Designing an antibody Fv against translation initiation factor IF-1

The target is translation initiation factor IF-1 from Verrucomicrobiota: MAREDAIKAEGSVVEALPNTVYRVELANGHQVMAHFKRRAMAREIRLVPGDKVILEMTPFDLSTGCIIWNQEKV

The starting VH and VL, each numbered sequentially: VH: QVQLVQSGAEVKKPGSSVKVSCKTSGGSFSNLNLNWVRQAPGQGPEWMGRVILVFDMINYAQKFQGRITITADKSTSTAYMELSSLTSEDTAIYYCARKNKKLARLALAYWGQGTLVTVSS VL: QSVLTQPPSASGTPGQRVTISCSGSSSNIGSYGANWYQHLPGTAPKLLMSSNDKRASGVPARFSGSKSGTSASLAISGLRSEDEADYYCASPDRSTWEWVFGGGTKLTVL

This is the structural model for those sequences.
């Protein structure tokens, strides 16, 4: 119940960082250090600058988040 | 340097409302993640709610849901907390508080001076 | 009915070591650790410790903290009369997305 009140926001990847971390910029200019929630996704998916994602963050820490969705490339 | 300056003490009758202000300075207002906490005599602090301006997000503690309204005014860099249907159990010192991004991610480091609200007939 | 449990009082004599406990759950202290505040009457709460053992700026080294499982502890060594205050613990809670607090411990320096 309370976990469903987490912040969800759309963003674009700015930079791929070591250890499968990405810097993501939201539409409002806020930047978040993000990673995929599941390890398998992190190993199989490689994002590049410009890729679209949806992040999940807690209201306690807006500097980090989890990638819960990414745009598929066609 | 972050500063939080609150409105002055208030005496209220049961059934009325109170609106406490918290003017912020020394930090980015647009990145405001401001929390309201109260402490009644002889009790521990109690979290009431928050506003996160970058997401236009407001959350309330379940205990206060339906009686509390949190707002913010960007032009004056001021946040407000309004509590309605007051009873004597609402007599407390009300604080606004925010995180220090430089120290710890998960701690409320900056506190306003507090606003004493006394509810009596 | 505070979410975190603290003893209501503690005491010590100058120069001694005192500890204050704080008991929580897996959704708060177990997940995020504890923060500690010193509260003097008529003033705002002052952050002493964050993330269990990280002293806030200007806090003397005689203040220390620790966590074990879902419980946290604040220790004050070299106790001074100026340490007489209320102390309370706090933590985020991931089950409610709220900040939760202890009921406070009144420390008396004898």
């Amino acid at each position: 119940m309370a976990r469903e009140d987490a912040i969800k926001a759309e963003g674009s990847v700015v930079e791929a960082l070591p250890n499968t971390v990405y810097r993501v910029e939201l539409a409002n200019g806020h930047q978040v250090m993000a990673h995929f929630k599941r390890r398998a996704m992190a190993r199989e998916i490689r994002l590049v600058p410009g890729d679209k994602v949806i992040l999940e963050m807690t209201p306690f820490d807006l500097s980090t988040g989890c990638i819960i969705w990414n745009q598929e490339k066609v | 340097q972050v500063q939080l300056v609150q409105s002055g003490a208030e005496v209220k009758k049961p059934g009325s409302s109170v609106k406490v202000s918290c003017k912020t300075s020394g930090g980015s207002f647009s990145n405001l993640n401001l929390n309201w906490v109260r402490q009644a005599p002889g009790q521990g602090p109690e979290w009431m709610g928050r506003v996160i301006l970058v997401f236009d997000m407001i959350n309330y503690a379940q205990k206060f849901q339906g009686r509390i309204t949190i707002t913010a005014d960007k032009s004056t860099s001021t946040a407000y907390m309004e509590l309605s249907s007051l009873t004597s159990e609402d007599t407390a010192i009300y604080y606004c508080a925010r995180k220090n991004k430089k120290l710890a991610r998960l701690a409320l480091a900056y506190w306003g001076q507090g606003t004493l609200v006394t509810v009596s007939s | 009915q505070s979410v975190l449990t603290q003893p209501p009082s503690a005491s010590g004599t100058p120069g001694q070591r005192v500890t204050i406990s704080c008991s929580g759950s897996s959704s708060n202290i177990g997940s995020y650790g504890a923060n500690w505040y010193q509260h003097l009457p008529g003033t705002a709460p002052k952050l002493l410790m964050s993330s269990n053992d990280k002293r806030a700026s200007g806090v003397p080294a005689r203040f220390s903290g620790s966590k074990s499982g879902t419980s946290a502890s604040l220790a004050i060594s070299g106790l001074r009369s100026e340490d007489e205050a209320d102390y309370y613990c706090a933590s985020p809670d991931r089950s409610t997305w709220e900040w939760v607090f202890g009921g406070g411990t009144k420390l008396t320096v004898l």

Every structure and outcome here is a computed prediction, and nothing was measured in a lab.

1. Can you tell whether VH K99->G with VL D93->T improves or worsens predicted binding? The starting design, our first incumbent, has no reliable placement on the target, so the old residues' contacts are unknown. The pair worsens it. Two charges leave the CDR3 loops, but the complex remains too uncertain to explain the drop.

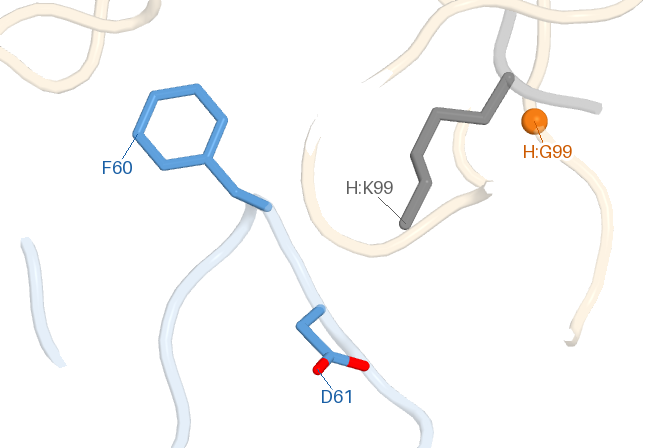
VH K99->G near target F60 and D61, with the old side chain gray, the new one orange and target residues blue. In every panel, a dashed line is a polar contact in that particular model; the discussion ignores those that don't recur across predictions.

2. Should VH R105->N with VL D93->S be avoided? Neither CDR3 residue has a known partner. Yes, predicted binding drops. Smaller, neutral side chains replace charged ones, again without a dependable pose to interpret.

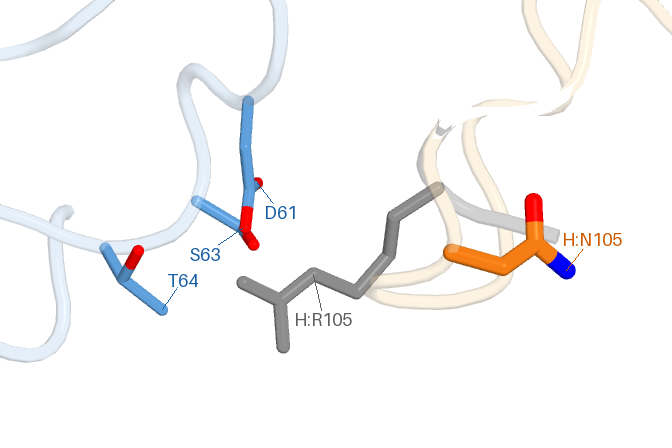
VH R105->N near target D61, S63 and T64.

3. Does VH L106->P with VL A56->L, in CDR-H3 and CDR-L2, make the modelled association less stable? The original contacts are unknown here too. No, predicted stability is about the same, and the incumbent stays. VH P106 rests against target F60, a plausible nonpolar pairing, while VL L56 finds no consistent partner.

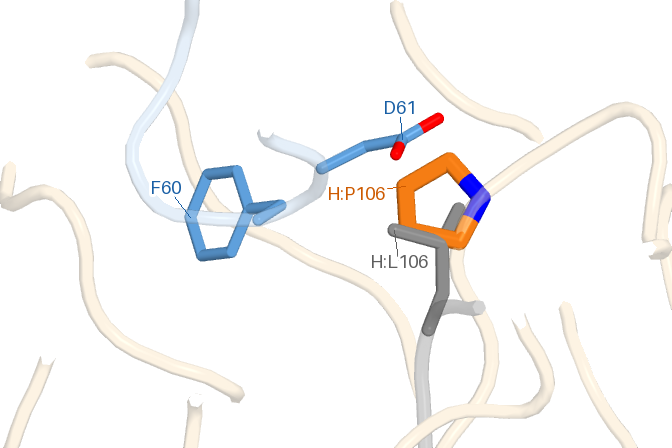
VH L106->P near target F60 and D61.

4. How would VH R50->Q with VL S95->R change engagement with the target? These CDR-H2 and CDR-L3 residues have no established contacts. Predicted engagement weakens. A positive charge effectively moves between chains, but no trustworthy pose shows which mutation matters.

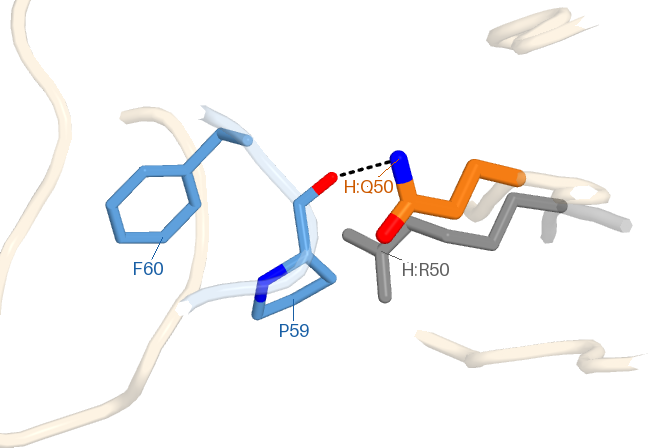
VH R50->Q near target P59 and F60.

5. Does VH I52->D with VH M57->P help or hurt? Both hydrophobic CDR-H2 residues have unknown partners. It hurts predicted binding, and placement stays uncertain. Aspartate may be costly to bury, or proline may distort the loop.

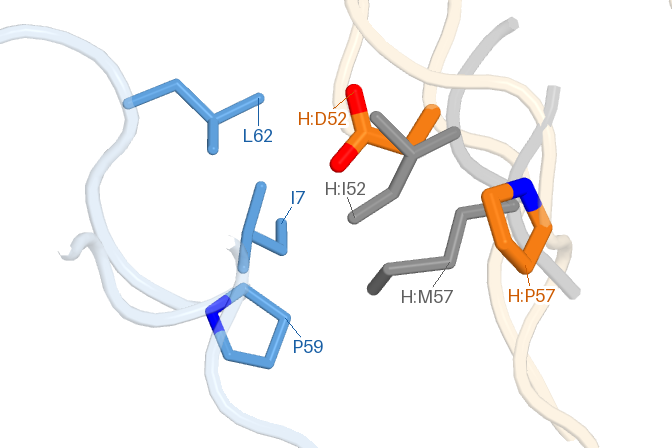
VH I52->D and VH M57->P near target I7, P59 and L62.

6. Should we avoid VH N59->D with VH R105->H? Neither the CDR-H2 asparagine nor the CDR-H3 arginine has defined contacts. No, predicted binding improves, and this design becomes the incumbent. It has a credible pose, with VH D59 grazing target P59 and VH H105 making no lasting contact. Both mutations lower the net charge, which might suit the target's basic residues, but neither can be credited alone.

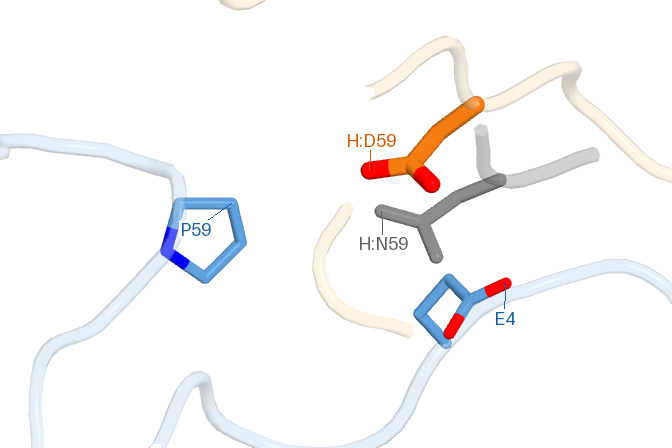
VH N59->D near target E4 and P59.

7. Does VL T96->S destabilize the complex? This CDR-L3 threonine just brushes target R3. No, predicted stability is about the same, and threonine stays. Serine lightly touches target M1, A2 and R3, suggesting that the methyl group matters little here.

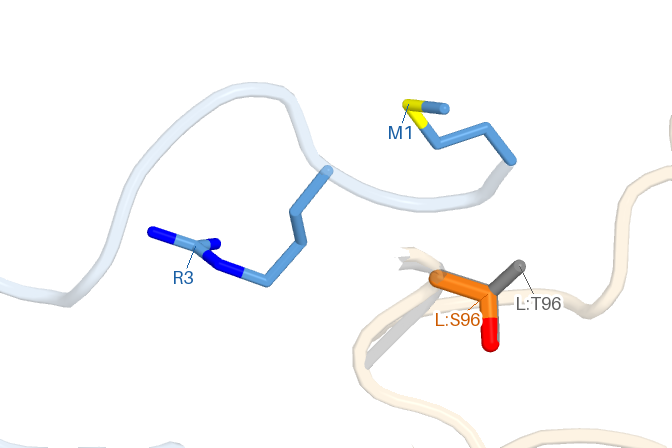
VL T96->S near target M1 and R3.

8. How would VH D59->L with VL Y32->V affect engagement? The aspartate grazes target P59, and the CDR-L1 tyrosine lies against target F60. Predicted engagement weakens sharply, and the pose becomes unreliable. Losing the negative charge, the aromatic ring or both could be responsible.

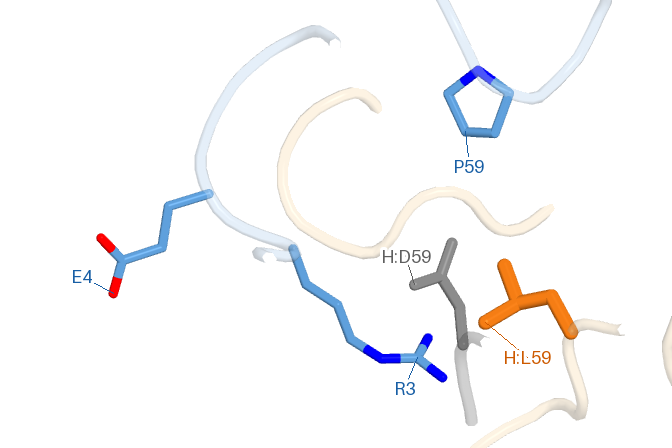
VH D59->L near target R3, E4 and P59.

9. Can you tell whether VH M57->L improves or worsens binding? The methionine, in CDR-H2, leans on target I7. It worsens the prediction. Leucine still sits against target I7, so the contacts do not explain the loss.

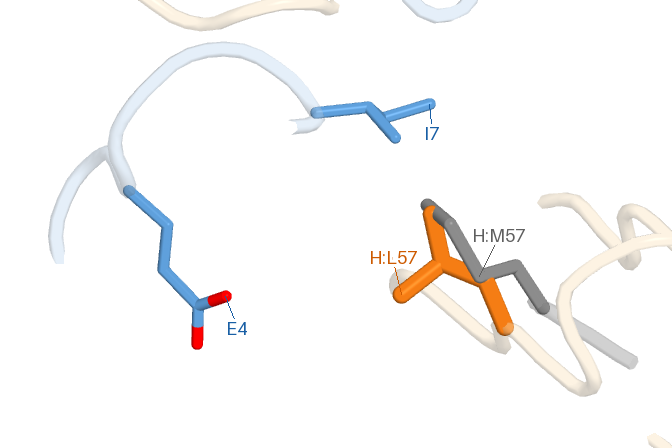
VH M57->L near target E4 and I7.

10. Should VL D93->N be avoided? This CDR-L3 aspartate only skims target F60. Yes, predicted binding falls steeply, and no dependable pose remains. So slight a contact cannot explain this. Asparagine is similar in size but uncharged, so the carboxylate may support the loop's shape or the charge balance. That would fit the earlier losses with threonine and serine, although both came with other mutations.

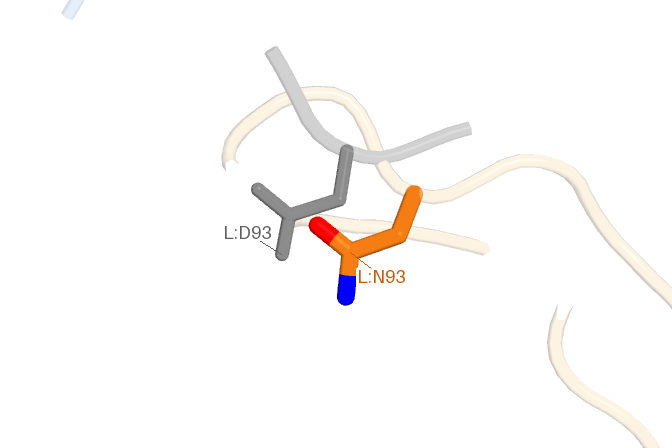
VL D93->N, with no target residue close enough to draw.

11. Does VH V54->H with VL W97->R make the association less stable? The CDR-H2 valine touches target H30, and its backbone hydrogen-bonds to target N28. The CDR-L3 tryptophan spans target R3 through A6 and T58 through F60, and hydrogen-bonds to the E4 backbone. Yes, the modelled association is far less stable, with no reliable placement. Arginine probably cannot replace that broad ring, though histidine may also fit poorly.

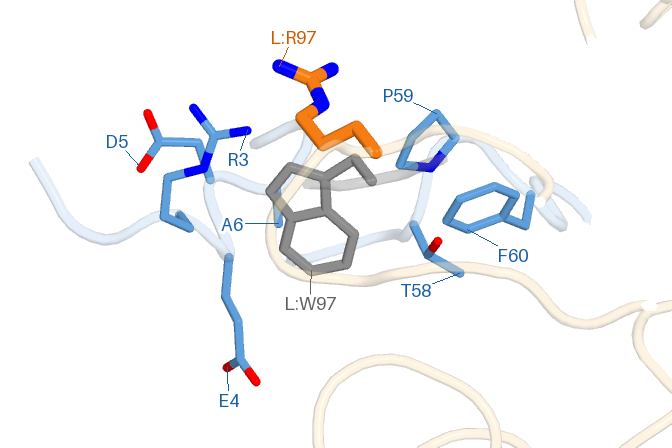
VL W97->R near target R3 through A6 and T58 through F60.

12. How would VH K101->P change engagement? This CDR-H3 lysine has no persistent target contact. It strengthens predicted engagement, giving a new incumbent. Proline has no steady partner either, but VH W47 and D59 now meet target A2, and VH Q62 hydrogen-bonds to the target M1 backbone. A stiffer loop or the loss of a positive charge may help indirectly.

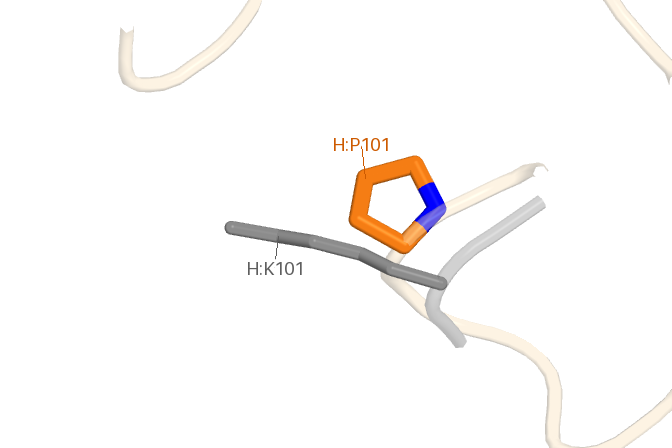
VH K101->P, with no target residue close enough to draw.

13. Is VH F55->L better or worse for binding? The CDR-H2 phenylalanine nestles among target I7, A9, L26, M57 and L62. Neither; the prediction looks neutral, and phenylalanine stays. Leucine keeps only target I7 and L62. Elsewhere, VH D59 loses its packing on target R3, and VH Q62 and VL T96 lose their contacts with target M1. Partial filling of this hydrophobic patch apparently suffices.

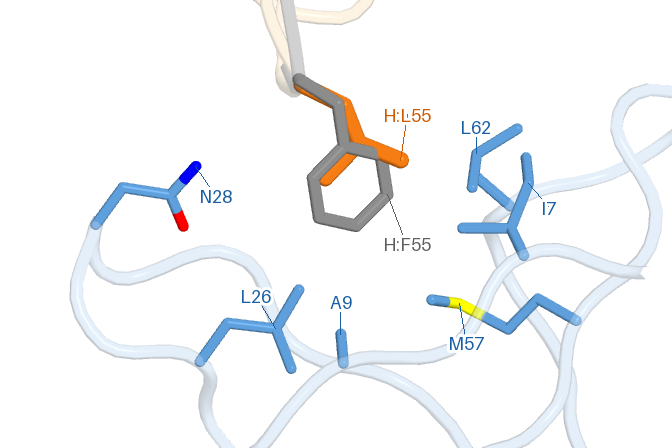
VH F55->L near target I7, A9, L26, M57 and L62.

14. Should VH F55->W with VL S95->P be avoided? The phenylalanine occupies that same patch, while the CDR-L3 serine barely reaches target M1. Yes, predicted binding drops greatly, and the pose is no longer credible. Tryptophan may be too bulky where leucine and phenylalanine fit, or proline may bend the loop carrying VL W97.

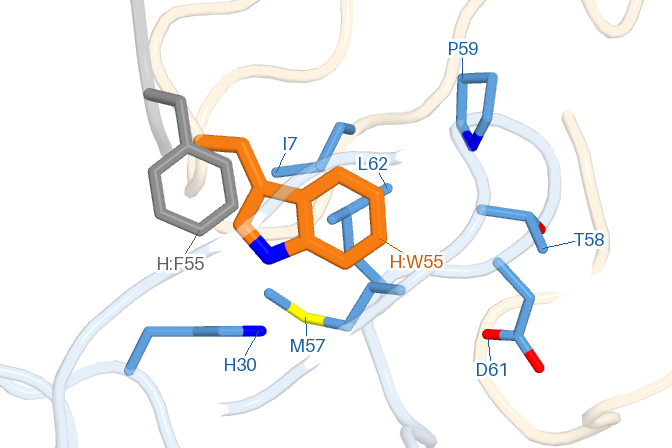
VH F55->W laid onto the earlier design's pose, near target I7, H30, M57 and L62.

15. Does VH L32->G with VH M57->L make the association less stable? The CDR-H1 leucine has no regular target partner, and the methionine rests on target I7. No, the predicted association becomes more stable, and both mutations are kept. Glycine has no steady contact, and VH L57 grazes target R3 and I7. VH I52 gains packing on target I7, while VH D59 loses target A2. Since VH M57->L alone worsened an earlier incumbent, its effect may depend on context, with VH G32 or P101 perhaps letting the loops settle differently.

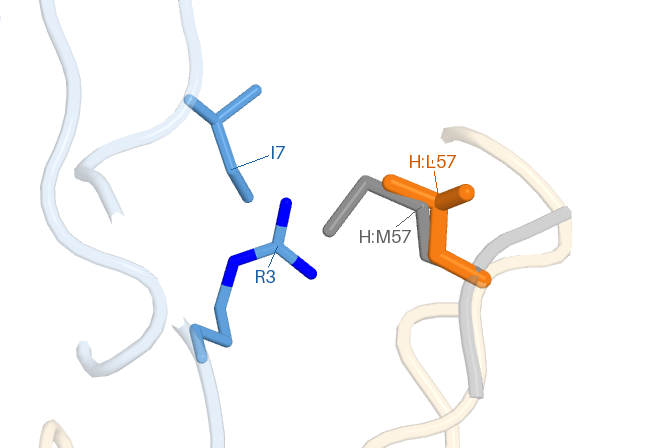
VH M57->L near target R3 and I7.

That last design is the best overall, with a confidently modelled interface and far better predicted binding than the start. It carries VH L32->G, M57->L, N59->D, K101->P and R105->H, with VL unchanged: VH: QVQLVQSGAEVKKPGSSVKVSCKTSGGSFSNGNLNWVRQAPGQGPEWMGRVILVFDLIDYAQKFQGRITITADKSTSTAYMELSSLTSEDTAIYYCARKNPKLAHLALAYWGQGTLVTVSS VL: QSVLTQPPSASGTPGQRVTISCSGSSSNIGSYGANWYQHLPGTAPKLLMSSNDKRASGVPARFSGSKSGTSASLAISGLRSEDEADYYCASPDRSTWEWVFGGGTKLTVL

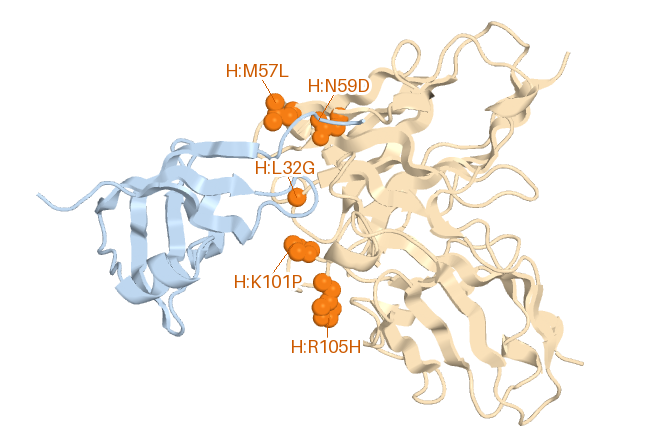
The final complex, with the target pale blue, the binder pale orange and side chains that differ from the start as orange spheres.

The predictions favor hydrophobic CDR-H2 residues against the target's I7, A9, L26, M57 and L62 patch. Phenylalanine or leucine serves at VH position 55, supported by VH I52 and by VH V54, whose backbone bonds to target N28. Around target F60, they favor rings and nonpolar side chains: VL Y32, P92, W97 and W99, and VH L106.

Polar contacts complete the modelled interface. VH D59 forms a salt bridge with target R3, and VH K99 with target D61. VH N33 hydrogen-bonds to the backbone of target P59, while VH Q62 and VL T96 and E98 hold the backbone of target M1 and A2.

Away from direct contact, the predictions favor proline at VH position 101 and argue against neutralizing VL D93. They also discourage replacing VL Y32 or W97, removing the charge of VH D59 or K99, or enlarging VH F55, though each of those warnings rests on paired mutations.